# Shaping a nanobody against a TusA family sulfurtransferase

The surface covered by the binder is mostly helical, with a short stretch of loop, and it mixes nonpolar side chains with polar and charged ones. It belongs to the target, a sulfurtransferase of the TusA family from Reinekea.

Target sequence: MSVHQNHTEQESRLRIDTKTMRCPMPLLKLKMALSQCQVGTCIELEATDAGSKKDIPAYIELTKHRLVEQRDADGVYTFCIIKGE

Starting nanobody (VHH): QVQLQESGGGLVQAGGSLRLSCAASGSISKDGFITWYRQAPGKQREWVATMLDEGLPLYASSVEGRFTLSRDNAKNTVYLQMNSLKPEDTAVYYCNLLERFQYYWGQGTQVTVSS

A model of the two together, with the target as the first chain:
């Protein structure tokens, strides 16, 4: 059994802080980052705009990207999205 | 360098309609977003509507159902059809392009809705 050939450390990861921004900027920043990263990149976006809770999942559902995590902690919403085809 | 020109503003009675245009003087890349904002006297600039590169319009809740975005591919122009106008829609309307993490603004067009 060989476990030394697989590394999750090679996965790309981008962080986007939109906590001081209002709608539509969190979604627009997300879309721009998705257009410029490679397939498989994990984007972690933080927002405090309440509209983002609805708009980001709704947008991702229309794409080939995957929303793999969504959490709310102390009024900060975090979205983790994997770039699809 | 893209330049934006708004037009179509004016004075209209409450309940009336106006159509704003945002004409771009150069190519807008697939990664660019055209957005309408407005600013009333003494208020912060407020988002109105955004045309995504896939033709999917997004609207602020205050205008949803009354305003409609569209695009004329032949003229490289985005339109904002504003129906059922209210005095609270009175503002300078700005066209904005967000492209390659830079913002480009038009000069604005005044919309005044009288009662």
């Amino acid at each position: 059994m060989s476990v030394h050939q697989n590394h999750t450390e090679q996965e790309s990861r981008l962080r986007i802080d939109t906590k001081t921004m209002r709608c539509p900027m969190p979604l627009l920043k997300l879309k721009m980052a998705l257009s410029q990263c490679q397939v498989g990149t994990c984007i972690e976006l933080e927002a405090t705009d309440a509209g983002s809770k609805k708009d980001i999942p709704a947008y991702i559902e229309l794409t080939k990207h995957r929303l793999v995590e969504q959490r709310d902690a102390d009024g900060v919403y975090t979205f983790c999205i994997i770039k699809g085809e | 360098q893209v330049q934006l020109q708004e037009s179509g503003g004016g004075l209209v009675q409450a309940g009336g309609s106006l159509r704003l245009s945002c004409a771009a003087s150069g190519s807008i890349s697939k990664d660019g977003f055209i957005t309408w904002y407005r600013q009333a006297p003494g208020k912060q600039r407020e988002w109105v509507a955004t045309m995504l590169d896939e033709g999917l319009p997004l609207y602020a809740s205050s205008v949803e159902g009354r305003f409609t975005l569209s695009r004329d591919n032949a003229k490289n122009t985005v339109y904002l059809q504003m129906n059922s106008l209210k005095p609270e829609d009175t503002a300078v309307y700005y066209c904005n392009l967000l492209e390659r993490f830079q913002y480009y603004w038009g000069q604005g067009t005044q919309v005044t809705v009288s009662s």

Numbering runs sequentially along each chain, without an antibody scheme. The target's loop supplies Cys23 and Pro24. One helical stretch contributes Met25, Leu27, Leu28, Lys31, Met32, Ser35 and Gln36, and another contributes Asp55, Ala58, Tyr59 and Leu62.

Each round edits the best nanobody so far, the incumbent, and is judged against it. All structures and effects on binding are computed, and none has been tested by experiment.

## 1. Thr50Val

Thr50Val, in CDR2, leaves predicted binding essentially unchanged. Valine replaces threonine's hydroxyl with a methyl group and only grazes target Pro24 and Leu28, perhaps too lightly to matter. The starting design, which has no reliable modeled position on the target, remains the incumbent.

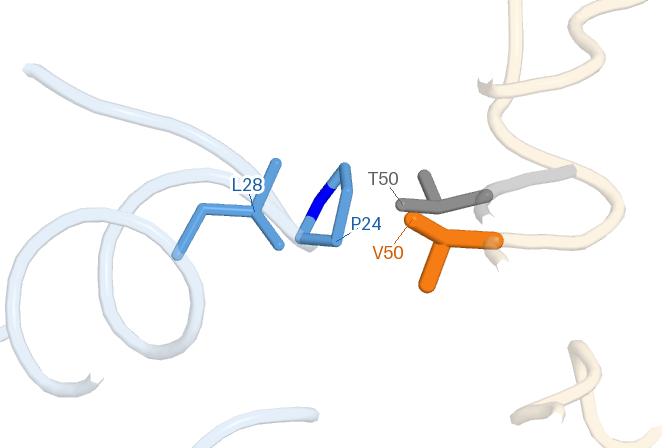
Thr50Val is shown with the old side chain in gray, the new one in orange, and target Pro24 and Leu28 in blue. Only one of the repeated predictions is pictured each time, with dashes for its possible hydrogen bonds; the discussion ignores those that don't recur across predictions.

## 2. Thr50Val and Leu52Gln

Pairing Thr50Val with Leu52Gln, also in CDR2, reduces predicted binding. Since the valine alone is neutral, suspicion falls on the polar glutamine, although neither design docks clearly enough for contacts to confirm this.

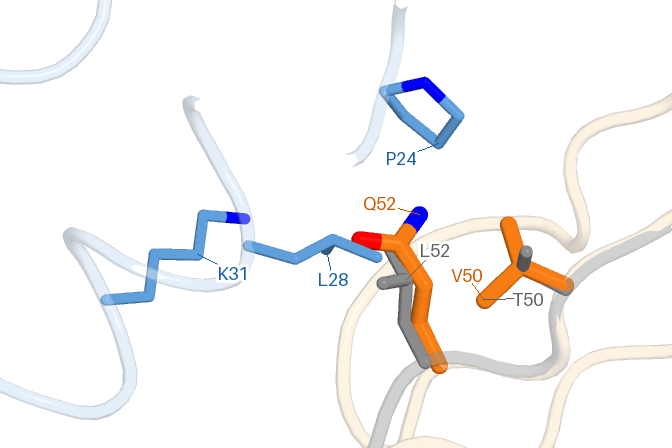
Leu52Gln and Thr50Val appear with target Pro24, Leu28 and Lys31, the old binder laid onto the new pose.

## 3. Phe33Arg

Phe33Arg, in CDR1, comes out behind in the prediction. An aromatic ring gives way to a long, positively charged side chain, but the binder's placement stays uncertain and no contact explains the loss.

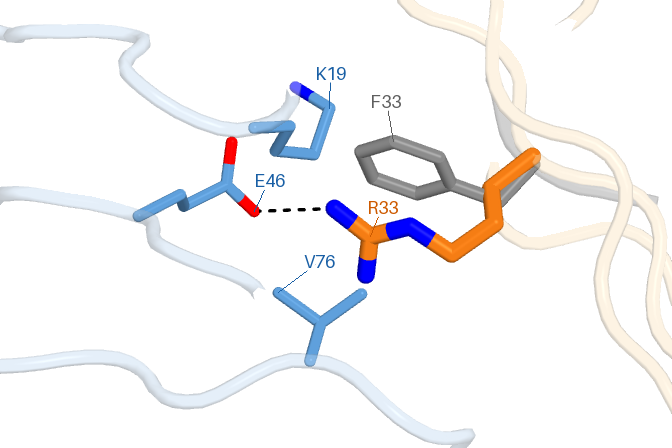
Phe33Arg is drawn with target Lys19, Glu46 and Val76, the old binder superposed on the new pose.

## 4. Asp31Ala and Thr50Pro

With Asp31Ala in CDR1 and Thr50Pro in CDR2, predicted affinity decreases. Alanine removes a negative charge, while proline restricts the backbone and removes its amide hydrogen. Either could be costly, and there is no dependable complex to consult.

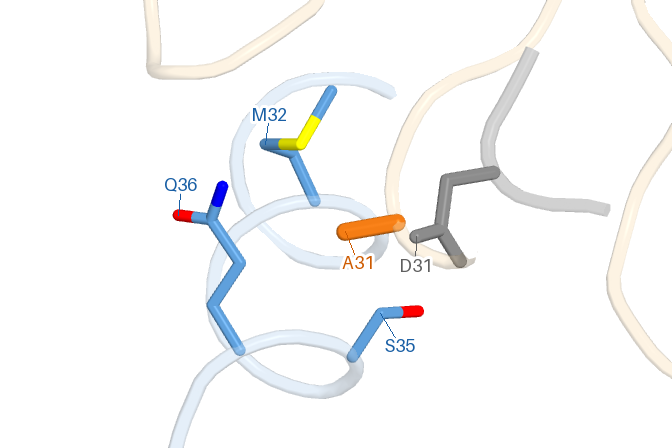
A close-up shows Asp31Ala with target Met32, Ser35 and Gln36.

## 5. Tyr103Arg

The CDR3 variant Tyr103Arg is predicted to bind worse, so the starting design stays. This position may prefer a ring to a charge, but neither design settles on the target well enough to show why.

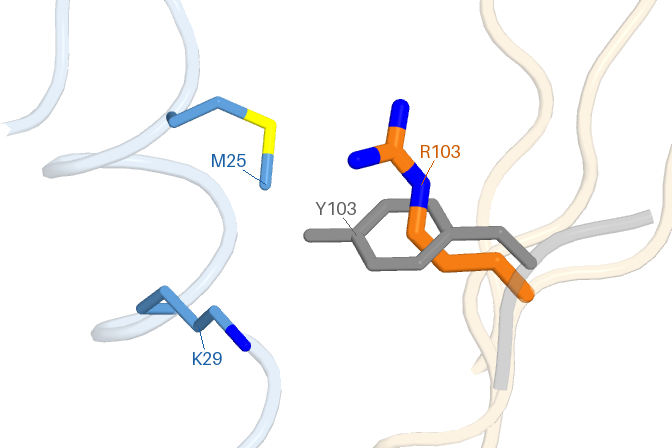
Tyr103Arg is shown with target Met25 and Lys29.

## 6. Phe33Asn and Phe101Gln

Phe33Asn in CDR1 and Phe101Gln in CDR3 together improve predicted binding, and both are carried forward. The binder now takes a credible position, with its Asn33 against target Leu28. Its Gln101 lies on target Met32 and hydrogen-bonds to Gln36.

Amide side chains can pack while offering hydrogen bonds that phenylalanine cannot, which may suit this partly polar helix. The share of each edit is unknown.

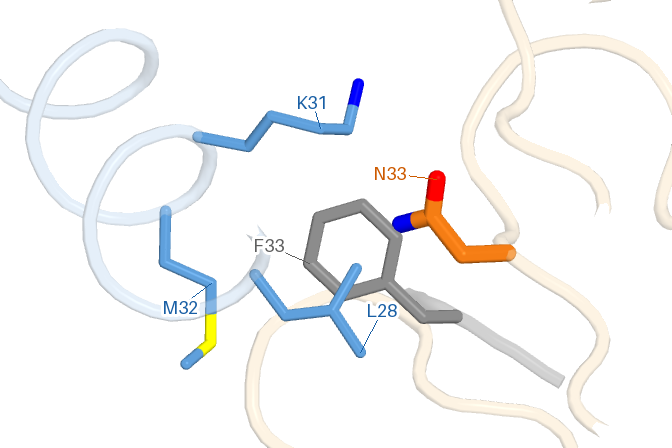
Phe33Asn appears with target Leu28, Lys31 and Met32.

## 7. Gly32Asn, Gly55Arg and Tyr103Trp

Gly32Asn, Gly55Arg and Tyr103Trp, one in each CDR, come out far ahead in the prediction and all enter the incumbent. Binder Tyr103 only brushes target Met25 and Lys29, whereas the larger tryptophan packs against Met25. Binder Arg55 reaches target Leu62, where glycine offers no lasting contact. Binder residue 32 has no steady partner before or after.

Elsewhere, binder Thr50 settles on target Pro24, and the contacts around target Lys31 reorganize. That lysine loses its salt bridges to binder Asp53 and Glu54, gains packing from binder Asn33, and exchanges packing with binder Leu52 for a hydrogen bond to its backbone. Better coverage of nonpolar surface plausibly outweighs the lost charge pairs, though no single edit can be credited.

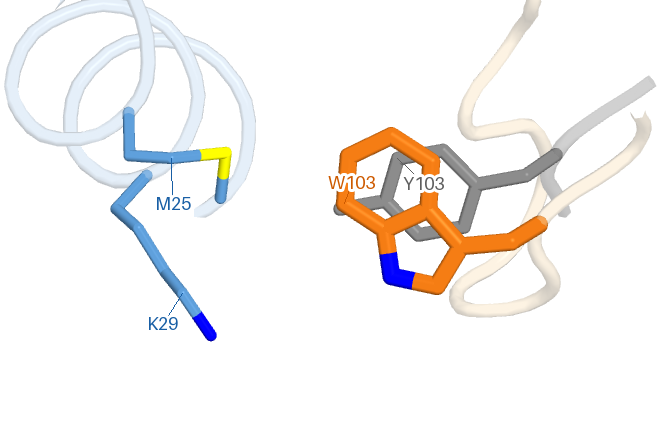
Tyr103Trp is drawn with target Met25 and Lys29.

## 8. Leu56Val and Leu58Ala

Shortening two CDR2 side chains through Leu56Val and Leu58Ala sharply reduces predicted binding. In the incumbent, Leu56 rests on target Ala58, Tyr59 and Leu62, and Leu58 on target Asp55. The variant has no reliable placement, suggesting that one or both smaller residues cannot reach this helix.

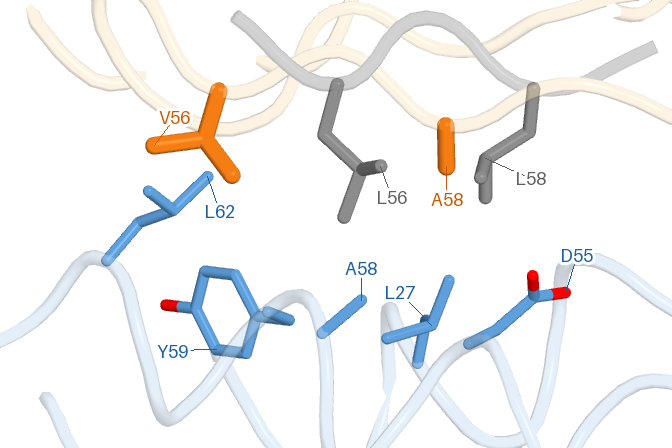
Leu56Val and Leu58Ala are shown with target Leu27, Asp55, Ala58, Tyr59 and Leu62.

## 9. Thr50Asn and Leu56Thr

The variant with Thr50Asn and Leu56Thr is predicted to bind far worse. It no longer docks convincingly. Asparagine brings a more polar group to the position touching target Pro24, and threonine puts a short, hydroxyl-bearing side chain where leucine covers target Ala58, Tyr59 and Leu62. As in round 8, a short residue branching near the backbone may fit binder position 56 poorly, but neither round isolates it.

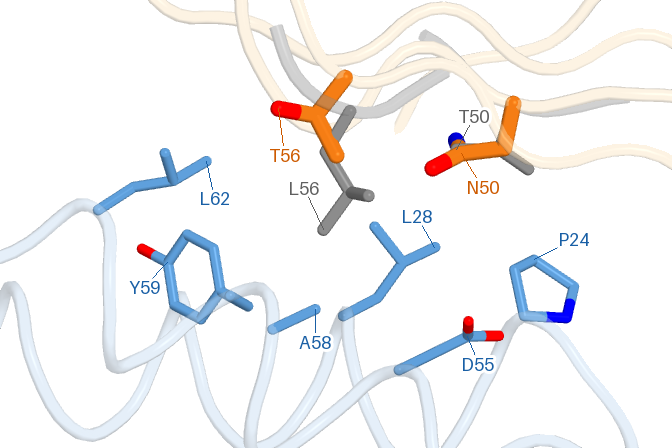
Leu56Thr and Thr50Asn are laid onto the earlier pose, with target Pro24, Leu28, Asp55, Ala58, Tyr59 and Leu62.

## 10. Thr50Ile and Arg55Val

Thr50Ile with Arg55Val falls far behind in the prediction. Binder Ile50 keeps the contact with target Pro24 and adds Leu28, but Val55 loses arginine's hold on target Leu62. Target Lys31 also trades its hydrogen bond to the backbone of binder Leu52 for a salt bridge with binder Asp53. Lost reach at 55 or crowding at 50 could be responsible.

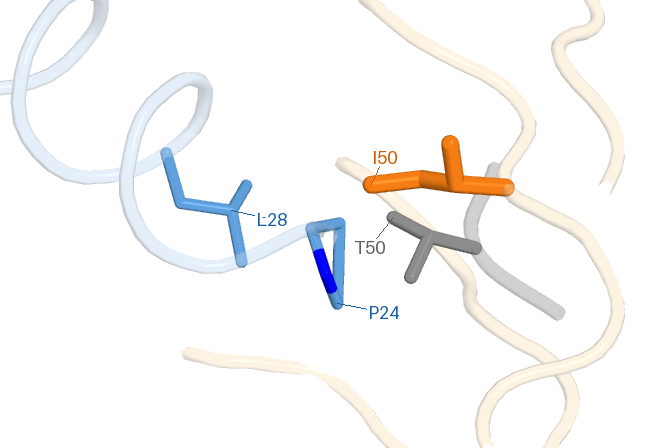
A close-up shows Thr50Ile with target Pro24 and Leu28.

## 11. Thr50Asn, Leu52Ile and Arg55His

Under Thr50Asn, Leu52Ile and Arg55His, predicted affinity decreases steeply. The incumbent uses Thr50 against target Pro24, Leu52 against target Leu27, Tyr59 and Lys31, and Arg55 against target Leu62. The variant yields no trustworthy complex, so the damage cannot be assigned among these CDR2 edits.

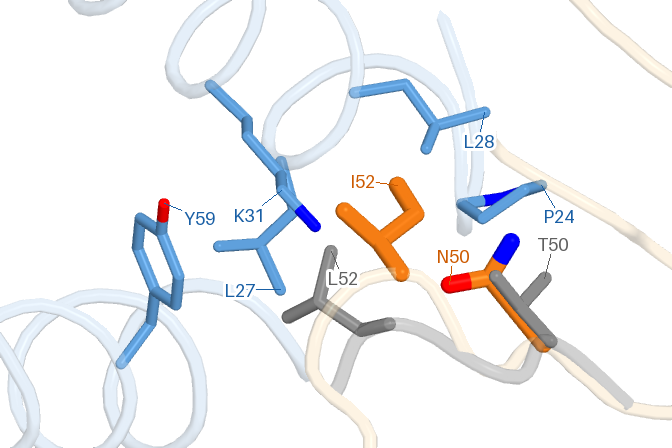
Leu52Ile and Thr50Asn are placed on the earlier pose, with target Pro24, Leu27, Leu28, Lys31 and Tyr59.

## 12. Leu58Ile

With Leu58Ile, predicted binding is about the same, and the incumbent keeps leucine. Either isomer lies against target Asp55, although binder Leu98 loses touch with target Met32 in the variant. Position 58 seems to tolerate different branching at the same size.

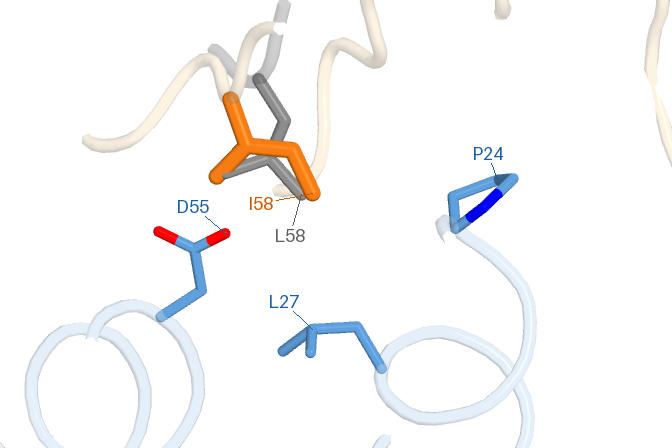
Leu58Ile appears with target Pro24, Leu27 and Asp55.

## 13. Leu56Met

Leu56Met increases predicted affinity and joins the incumbent. Methionine preserves leucine's packing on target Ala58, Tyr59 and Leu62 and extends it to target Asp55. Its longer, unbranched chain probably follows the helix surface more closely while remaining nonpolar. Because the edit stands alone, the gain can be assigned to it.

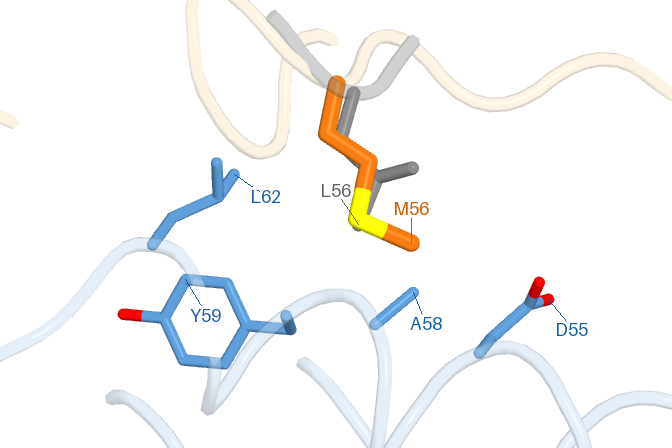
Leu56Met is shown with target Asp55, Ala58, Tyr59 and Leu62.

## 14. Asn33Ala and Leu52Ile

The combination of Asn33Ala and Leu52Ile is predicted to bind better and becomes the incumbent. Binder Ala33 still packs against target Lys31, but gives up asparagine's hydrogen bond to it and the contact with target Leu28. Binder Ile52 retains leucine's contacts and adds packing on target Leu28 and Lys31.

The backbones of binder Asn32 and Arg100 now hydrogen-bond to target Lys31 and Ser35, respectively, and binder Leu98 reaches target Leu28. A smaller residue at 33 and a reshaped one at 52 may let the loops seat more closely. Leu52Ile also appears in round 11, a reminder that a losing combination does not condemn each of its edits.

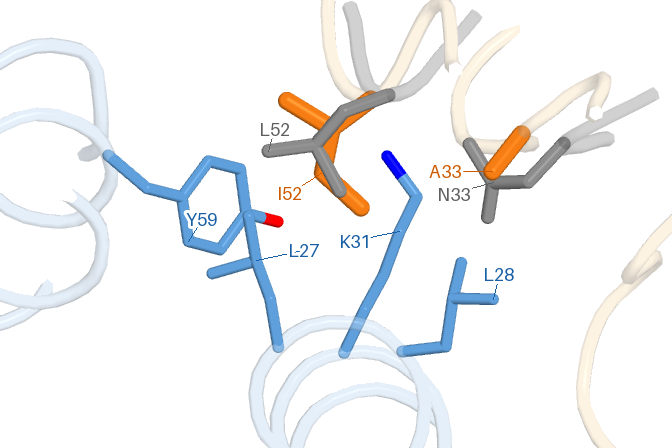
Leu52Ile and Asn33Ala are drawn with target Leu27, Leu28, Lys31 and Tyr59.

## 15. Leu98Gly

Leu98Gly, in CDR3, reduces predicted binding. Leucine covers target Leu28 and Met32, while glycine hardly reaches Met32. Binder Gln101 also loses its packing on that methionine, and Arg100 its backbone bond to target Ser35. The backbone bond to target Lys31 shifts from binder Asn32 to Asp31. Leucine thus seems both to bury nonpolar surface and to support its loop.

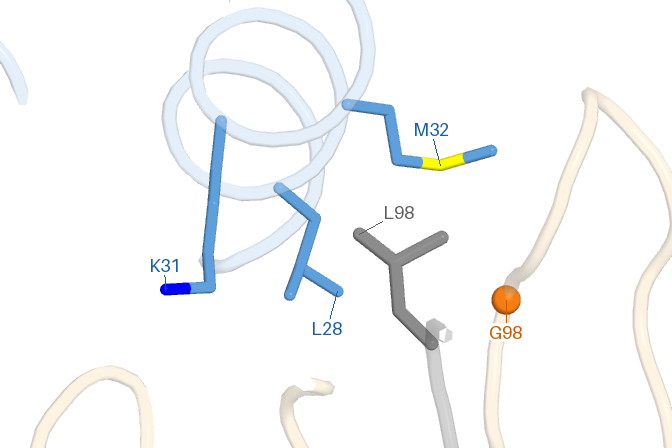
Leu98Gly appears with target Leu28, Lys31 and Met32.

## 16. Thr35His

Thr35His, in CDR1, comes out far behind in the prediction. Threonine only skims target Pro24 and Leu28, whereas histidine packs against Leu28. However, binder Ala33 loses target Lys31, binder Ile52 loses target Tyr59, and the lysine's hydrogen bond again moves from the backbone of binder Asn32 to that of Asp31. The ring may act as a wedge, making its own contact at the expense of others.

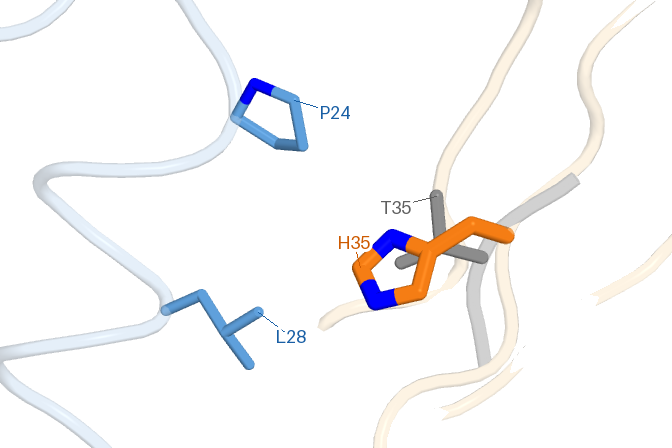
A close-up shows Thr35His with target Pro24 and Leu28.

## 17. Thr35Lys and Ile52Leu

Thr35Lys, together with the reversion Ile52Leu, greatly decreases predicted affinity. The binder loses its well-defined placement. Leucine at 52 docks in earlier incumbents, so the likelier cause is a long, charged lysine facing nonpolar target Pro24 and Leu28. Losing isoleucine's broader packing may add to the cost.

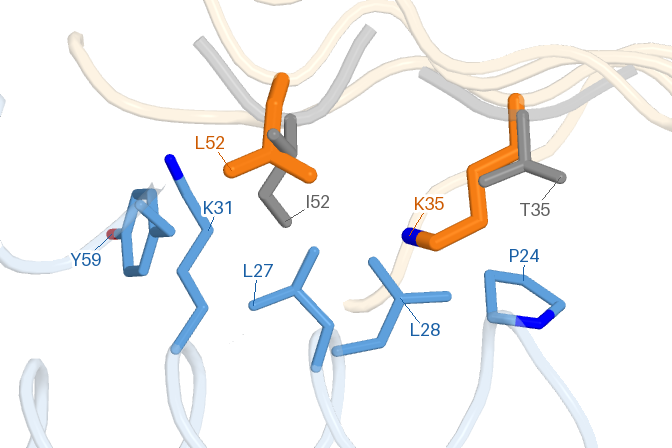
Ile52Leu and Thr35Lys are laid onto the earlier pose, with target Pro24, Leu27, Leu28, Lys31 and Tyr59.

## 18. Met56Phe, Arg100Asn and Gln101Phe

With Met56Phe in CDR2 and Arg100Asn and Gln101Phe in CDR3, predicted binding is much reduced. Binder Phe56 gains target Leu27 but loses target Asp55. Binder Phe101 still packs against target Met32 and Gln36, yet the hydrogen bonds from positions 100 and 101 to target Ser35 disappear.

Target Lys31 gains a salt bridge to binder Asp53 while losing its packing with binder Ala33 and its bonds to the backbones of Asn32 and Ile52. Aromatic bulk seems a poor substitute for this polar network, though the edits are not tested separately.

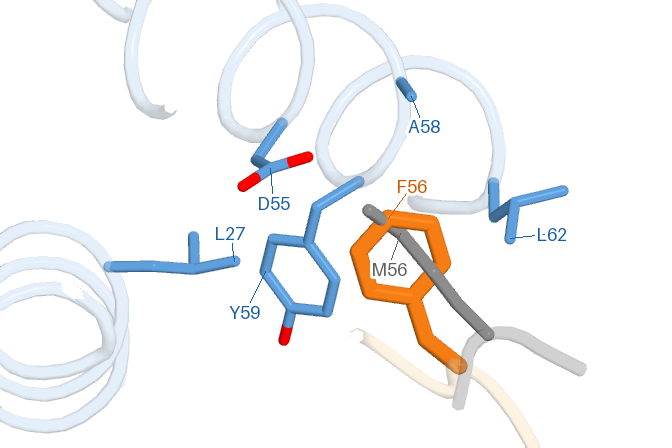
Met56Phe is shown with target Leu27, Asp55, Ala58, Tyr59 and Leu62.

## The resulting design and what the target favors

The best design overall is the incumbent from round 14, predicted to bind far better than the start and with a confidently modeled interface. It carries Gly32Asn, Phe33Ala, Leu52Ile, Gly55Arg, Leu56Met, Phe101Gln and Tyr103Trp.

Final sequence: QVQLQESGGGLVQAGGSLRLSCAASGSISKDNAITWYRQAPGKQREWVATMIDERMPLYASSVEGRFTLSRDNAKNTVYLQMNSLKPEDTAVYYCNLLERQQWYWGQGTQVTVSS

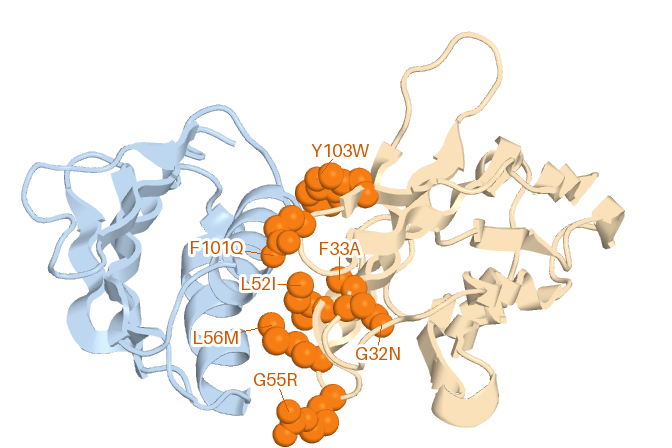
The whole final complex shows the target in pale blue, the binder in pale orange, and side chains that differ from the start as orange spheres.

The predictions favor nonpolar side chains that reach across the target's helices. Binder position 56 does best with flexible methionine over target Asp55, Ala58, Tyr59 and Leu62, and position 52 suits an aliphatic residue such as isoleucine over target Leu27, Leu28, Lys31 and Tyr59. In the final model, binder Leu98 and Trp103 cover target Leu28 and Met32, while the binder's framework Trp47, never edited, covers target Cys23 and Pro24.

Around this packing, the favored design supplies polar partners. Target Lys31 meets a small binder Ala33, a salt bridge from Asp31, and the backbones of Asn32 and Ile52. Target Ser35 hydrogen-bonds with binder Gln101 and the backbone of Arg100. The long binder Arg55 packs on target Leu62, as does binder Asp53, and also bonds to that leucine's backbone. Support for the chosen residues at binder positions 32, 33, 52, 55, 101 and 103 comes from combined edits, so it is less direct than that for Met56 or Leu98.

The predictions argue against bulk at binder position 35, removing the side chain at 98, and, in the starting design, arginine at 33 or 103. More tentatively, they disfavor short residues at 55 and 56 and polar amides at 50 and 52. They favor a new contact mainly when the surrounding packing and backbone hydrogen bonds survive it.